# Fitting a helical minibinder to a sulfur carrier protein

A phenylalanine on a strand of the target, the molybdopterin synthase sulfur carrier subunit from Gammaproteobacteria, anchors a nonpolar patch bordered by charged residues. A 69-residue minibinder lays two helices across this site.

Target sequence: MKVGFTGALRSSVNGHAQVDAQAGTIRELLSGLVQRYPDLAEHVEQGIAVALDGEIYRDDWSKPIPDGSAVFLLPRIQGG

Starting binder: SEDEILSGQIAYLKQVRARTEGKLREALRNATGSRASRRRIRLLRTDIRRVNTLISQVKGERAAVRARQ

Predicted structure:
């Protein structure tokens, strides 16, 4: 699948606007991304959200990721 | 190209916003004043703010890409 990033999250993934990844659940996706890009760990700890096929998930990390899904990581918004 | 990737991301984020705004309208229509109802409305408003901020950021990134050409 394609995973989208913007803002501070792009800095954590070598400036990429998107990367390719494979995972069966949101938890697996985040774990795999953090393993590949350790700088993402602090964003995940601070309360990252995941947009999956147009829906935002904050806490349901066991949610399955269908084949061909579009994913975007939403950083915590702190006002600026 | 990076322009095409960023344009697709803007379109995707606008779809997320539209879906979330629909959920907010439904939550407002069904509002009971209860603690759970107020919390759901607050979370949906927060999500819309997150998505609006991200749309602005991706648009800025795309503008920077276009300025380098």
């Amino acid at each position: 699948m394609k995973v989208g990033f913007t803002g501070a999250l792009r800095s954590s993934v070598n400036g990429h606007a998107q990367v390719d990844a494979q995972a069966g659940t949101i938890r697996e996706l985040l774990s795999g991304l953090v393993q590949r890009y350790p700088d993402l760990a602090e964003h995940v700890e601070q309360g990252i959200a995941v947009a999956l096929d147009g829906e935002i998930y904050r806490d349901d990390w066991s949610k399955p990721i269908p084949d061909g899904s579009a994913v975007f990581l939403l950083p915590r918004i702190q006002g600026g | 190209s990076e322009d095409e990737i960023l344009s697709g991301q803007i379109a995707y984020l606008k779809q997320v916003r539209a879906r979330t705004e629909g959920k907010l309208r439904e939550a407002l229509r069904n509002a009971t004043g209860s603690r759970a109802s107020r919390r759901r409305i607050r979370l949906l408003r927060t999500d819309i703010r997150r998505v609006n901020t991200l749309i602005s950021q991706v648009k800025g990134e795309r503008a920077a890409v276009r300025a380098r050409q």

That phenylalanine is F72. Each step makes one or two substitutions in the binder and compares the variant with the running best. All structures and outcomes are computed predictions, untested by experiment.

## The margins of the site

The first step, K59→Y, replaces a helix 2 lysine that has no lasting target contact. With this substitution, predicted binding holds steady. The tyrosine finds no partner either, and the running best stays.

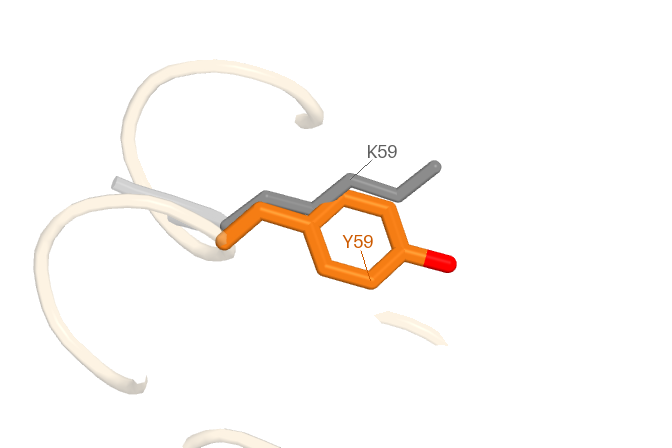
K59→Y, with the old side chain gray and the new one orange; target residues, blue in these close-ups, are too distant to appear. Here and below, any dashes link polar atoms that lie close in one sampled model; the text goes by what most predictions agree on, which may be fewer bonds.

L43→A + T53→Y changes helix 2 residues that graze target R58 and rest on target I77, respectively. The pair is predicted to be neutral for binding and is not kept. Both contacts persist, suggesting some tolerance of size here.

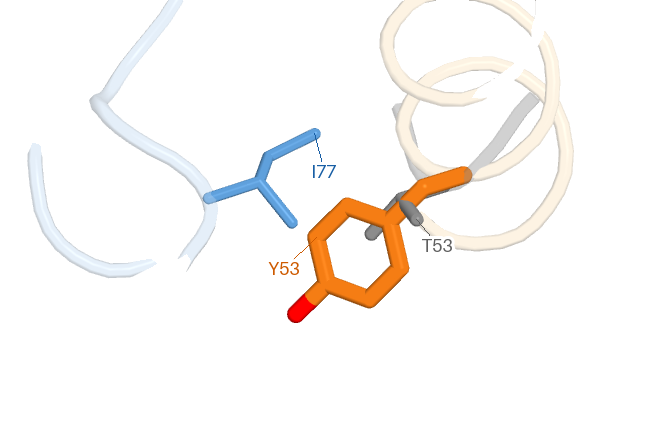
T53→Y beside target I77.

## The central patch and its flanks

In helix 1, L13→F + K23→R alters a leucine lying against target F72 and a lysine salt-bridged to target E55. For this variant, predicted affinity falls relative to the running best. R23 keeps the bridge, while F13 also reaches target T6 and L74. Binder Y12 loses a hydrogen bond and binder L54 leaves target T6, so the ring may crowd its neighbors.

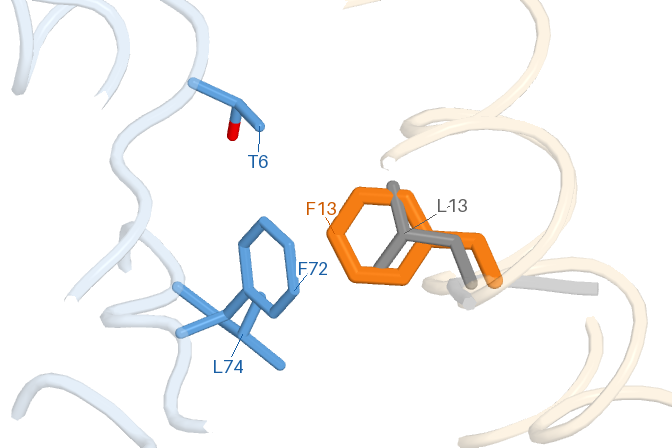
L13→F with target T6, F72 and L74.

R40→E + T46→N replaces helix 2 residues with no stable hold on the target. With these substitutions, modelled binding improves, and both carry forward. Neither new residue makes a steady contact, but binder R50 now meets target L74 and no longer sits close to target R58. Reduced repulsion between the arginines may explain the gain.

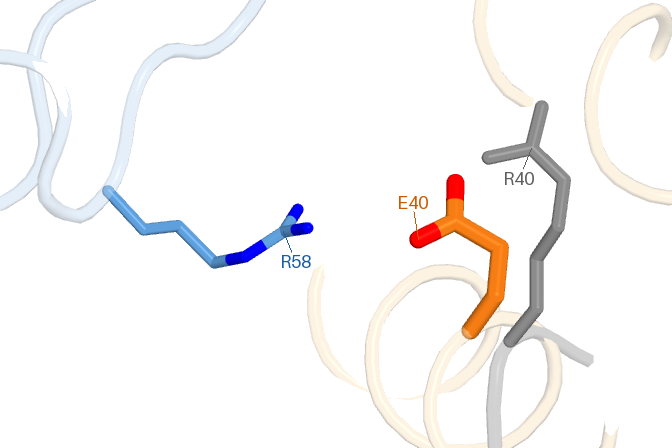
R40→E near target R58.

T53→V + V58→A changes helix 2 residues resting on target I77 and T6, respectively. The combination is computed to be favorable for binding and joins the running best. Both contacts become lighter, while binder E61 fits against target R10. The helix may settle more comfortably, though neither substitution can be credited alone.

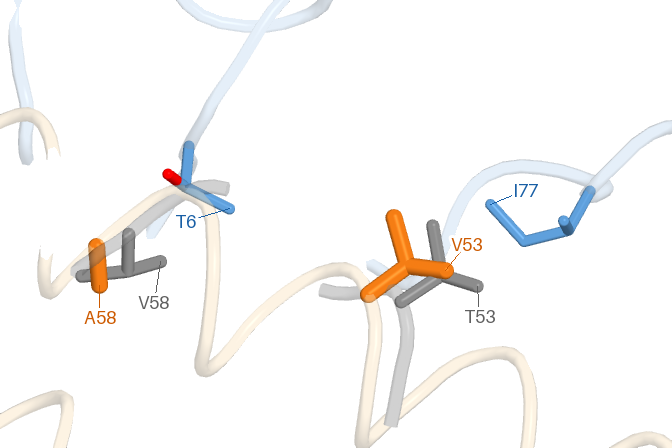
V58→A and T53→V with target T6 and I77.

## The polar contacts of both helices

Next comes Y12→E + D47→S. In helix 1, Y12 lies against target F72 and hydrogen-bonds to the backbone of target A51, D53, G54 and A70; in helix 2, D47 touches target I56 and salt-bridges to target R58. Predicted affinity falls sharply for this variant. E12 only brushes target A70 and F72, and S47 has no steady partner, so two anchors probably fail together.

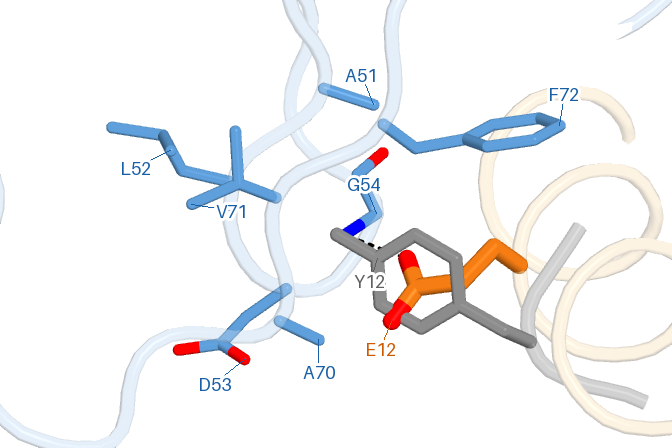
Y12→E with target A51, D53, G54, A70 and F72.

L6→E + R50→H replaces a helix 1 leucine skimming target R10 and A17, and a helix 2 arginine that lies along target L74 and I77 and bonds to the L74 backbone. With the pair, predicted binding weakens greatly. E6 bridges to target R10, but binder E2 loses its own bridge there. H50 hydrogen-bonds to target R58 and the P75 backbone yet leaves L74. The new bonds apparently do not repay these losses.

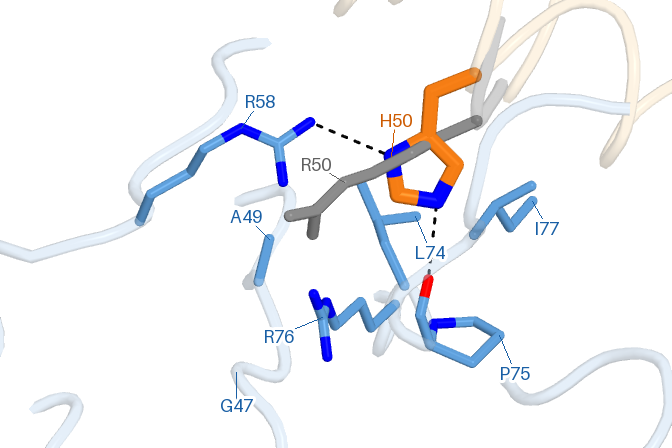
R50→H with target R58, L74, P75 and I77.

## The surface around target L74 and P75

L54→A shortens a helix 2 side chain pressed against target T6, L74 and P75. It is predicted to be strongly favorable for binding and carries forward. The alanine makes only light contact, but binder R50, V51 and V53 gain contacts with target A49, L74 and P75, respectively. The leucine probably held the helix away, and closer seating outweighs the hydrogen bonds that binder Y12 and E61 give up.

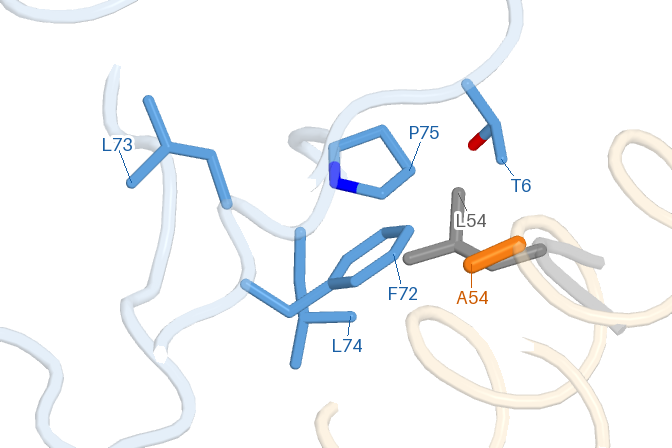
L54→A with target T6, F72, L74 and P75.

L13→Y + V53→E changes the binder residues resting on target F72 and P75, respectively. For this variant, modelled affinity drops steeply. Y13 spreads onto target T6 and L74, E53 leaves P75, and binder R50 and V51 lose their fit against L74. As with phenylalanine, a ring at position 13 may wedge helix 2 away, though the glutamate could also contribute.

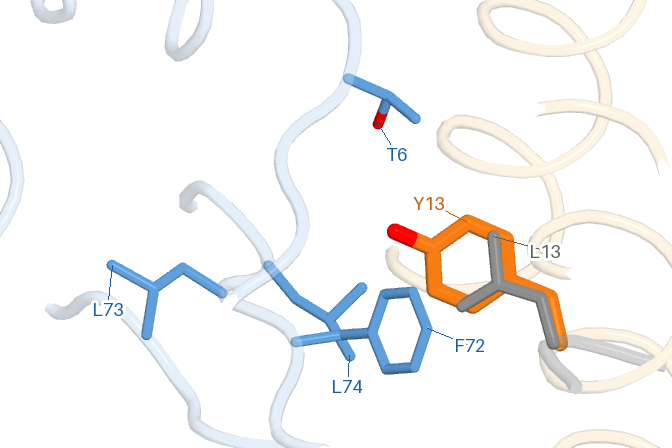
L13→Y with target T6, F72 and L74.

## The arginines and loops at the rim

K23→R + E61→Y revisits the partner of target E55 and replaces a helix 2 glutamate that touches target T6, bonds to the G7 backbone and bridges to R10. With both, predicted binding weakens. R23 again keeps its bridge, while Y61 preserves the other contacts but cannot pair with R10 by charge, a plausible cost.

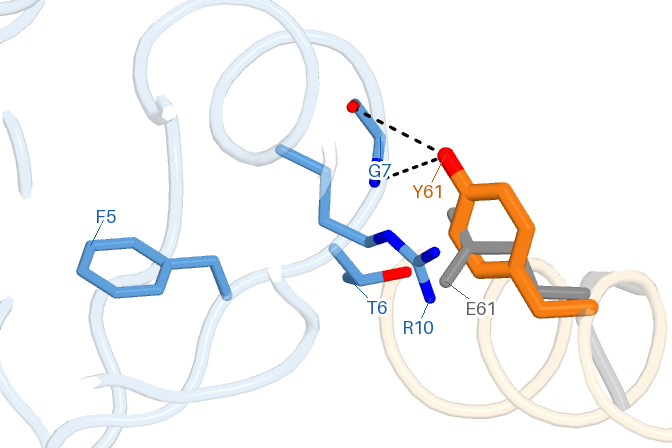
E61→Y with target T6, G7 and R10.

R50→L + E61→D alters that glutamate along with the arginine that now bonds to the backbone of target G47 and P75. The pair is computed to be very unfavorable for binding. L50 touches target R76 and I77, but its side chain cannot donate hydrogen bonds. D61 keeps the R10 bridge while losing target T6 and G7. Both positions seem to need reach as well as polarity.

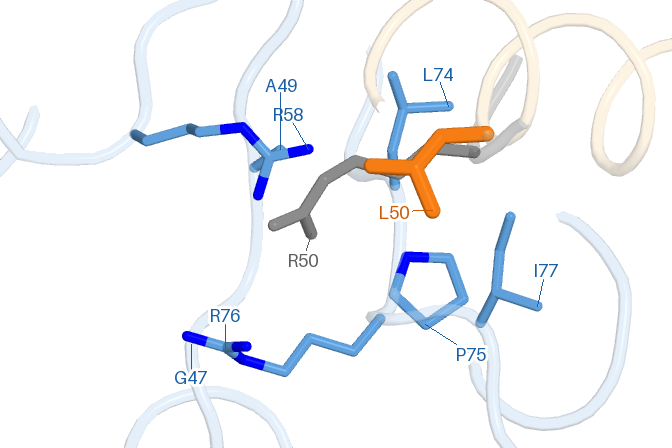
R50→L with target G47, L74, P75, R76 and I77.

L43→P + D47→G replaces two helix 2 residues that touch target R58, the aspartate through a salt bridge. For this variant, expected affinity falls. Neither replacement holds R58, and binder R50 again lies near that like charge. Proline and glycine also tend to destabilize helices.

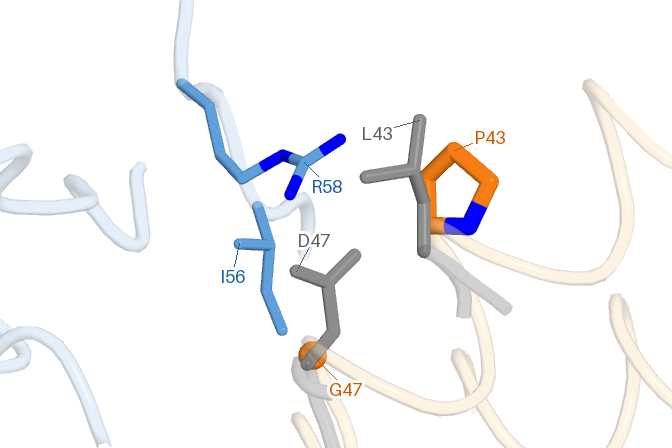
D47→G and L43→P with target I56 and R58.

## Along the contact faces of the helices

N46→L + A54→I changes helix 2 residues that lightly touch the target, N46 at I77 and G80, and A54 at T6, F72, L74 and P75. With these substitutions, predicted binding weakens greatly. L46 has no steady contact. I54 presses more fully on its surroundings, but binder V51 and V53 lose target L74 and P75, again suggesting that bulk here props the helix up.

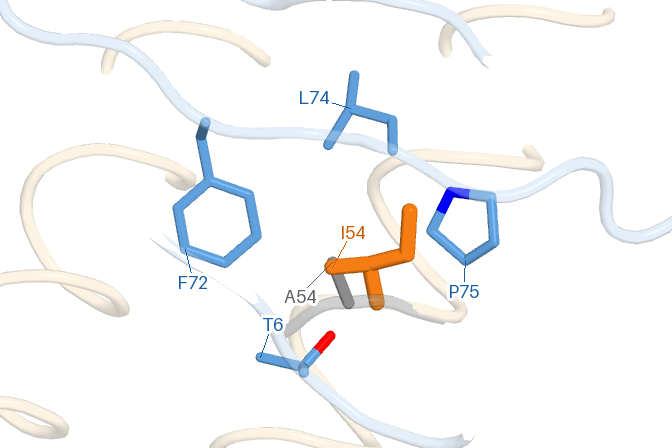
A54→I with target T6, F72, L74 and P75.

R49→I swaps a helix 2 arginine lying against target I77. It is modelled as neutral for binding and is not adopted. Isoleucine keeps the contact, which probably needs only a hydrocarbon surface.

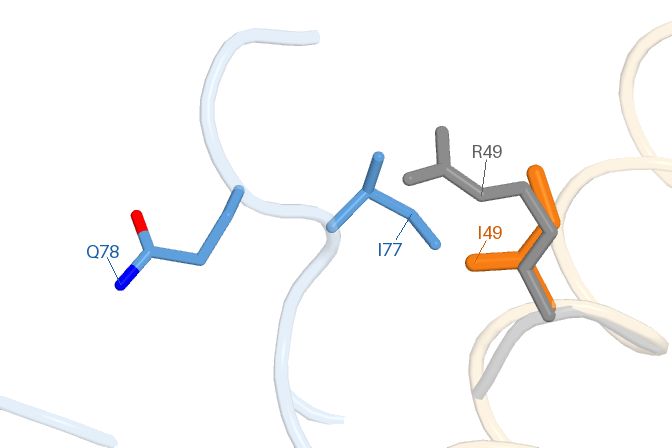
R49→I with target I77 and Q78.

Q9→K + G60→E replaces a helix 1 glutamine that touches target F72 and bonds to the target A17 backbone, plus a helix 2 glycine without steady contacts. Predicted affinity falls sharply for this variant. K9 keeps those contacts and adds a bond to the target F5 backbone, while E60 stays free. Binder V51 and V53 lose their contacts, but the local changes do not explain why.

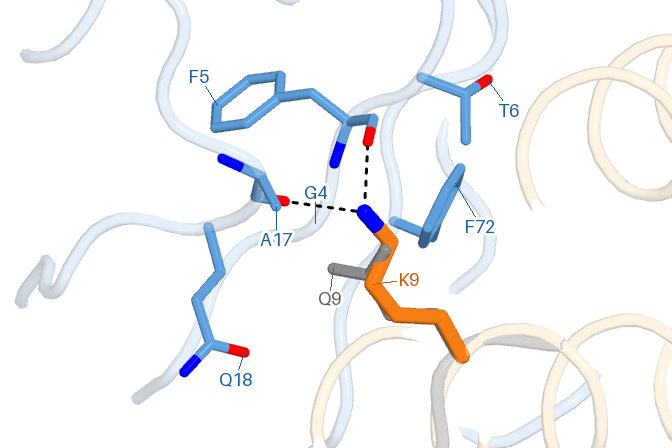
Q9→K with target F5, A17 and F72.

D47→Q removes the charge from the binder aspartate that touches target I56 and bridges to R58. With this substitution alone, computed binding weakens greatly. Glutamine retains I56 but loses R58, and binder V51 and V53 slip from their contacts. The bridge probably helps seat helix 2, consistent with the serine and glycine variants.

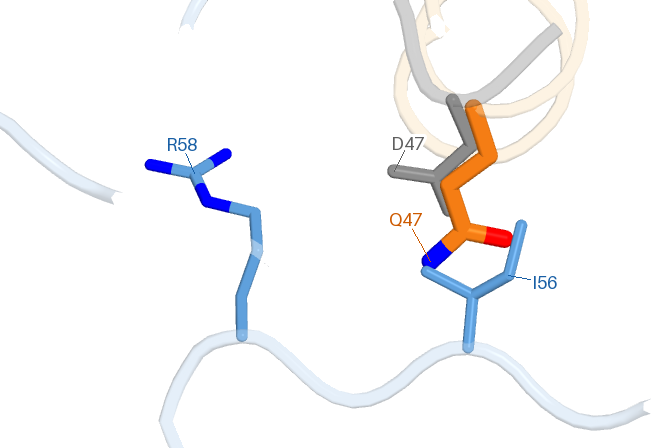
D47→Q with target I56 and R58.

## The whole interface

The best design carries R40→E + T46→N + T53→V + L54→A + V58→A. Its interface is confidently modelled, and it is predicted to bind far better than the start.

Final binder: SEDEILSGQIAYLKQVRARTEGKLREALRNATGSRASRREIRLLRNDIRRVNVAISQAKGERAAVRARQ

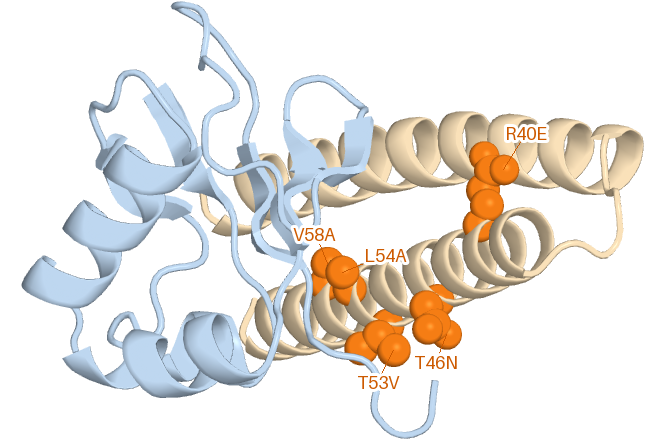
The final complex, with the target pale blue, the binder pale orange and side chains that differ from the start as orange spheres.

The predictions favor a small side chain at binder position 54, letting R50, V51 and V53 settle against target L74 and P75, and an aspartate at 47 to pair with target R58. These preferences rest on single substitutions.

Paired substitutions support, less directly, a tyrosine at binder position 12 to cover target F72 and bond to nearby backbone, a leucine at 13, a long hydrogen-bond donor such as arginine at 50, and a glutamate at 61 reaching target G7 and R10. The best model also keeps binder Q9 against target F72, binder E2 paired with target R10, and binder R19 and K23 paired with target E55. Binder positions 49 and 59 appear tolerant.

The predictions argue against rings at binder position 13, bulk at 54, and loss of the negative charge at 47 or 61. On this target, a side chain's extra contacts appear to be a poor trade when they cost its neighbors their fit.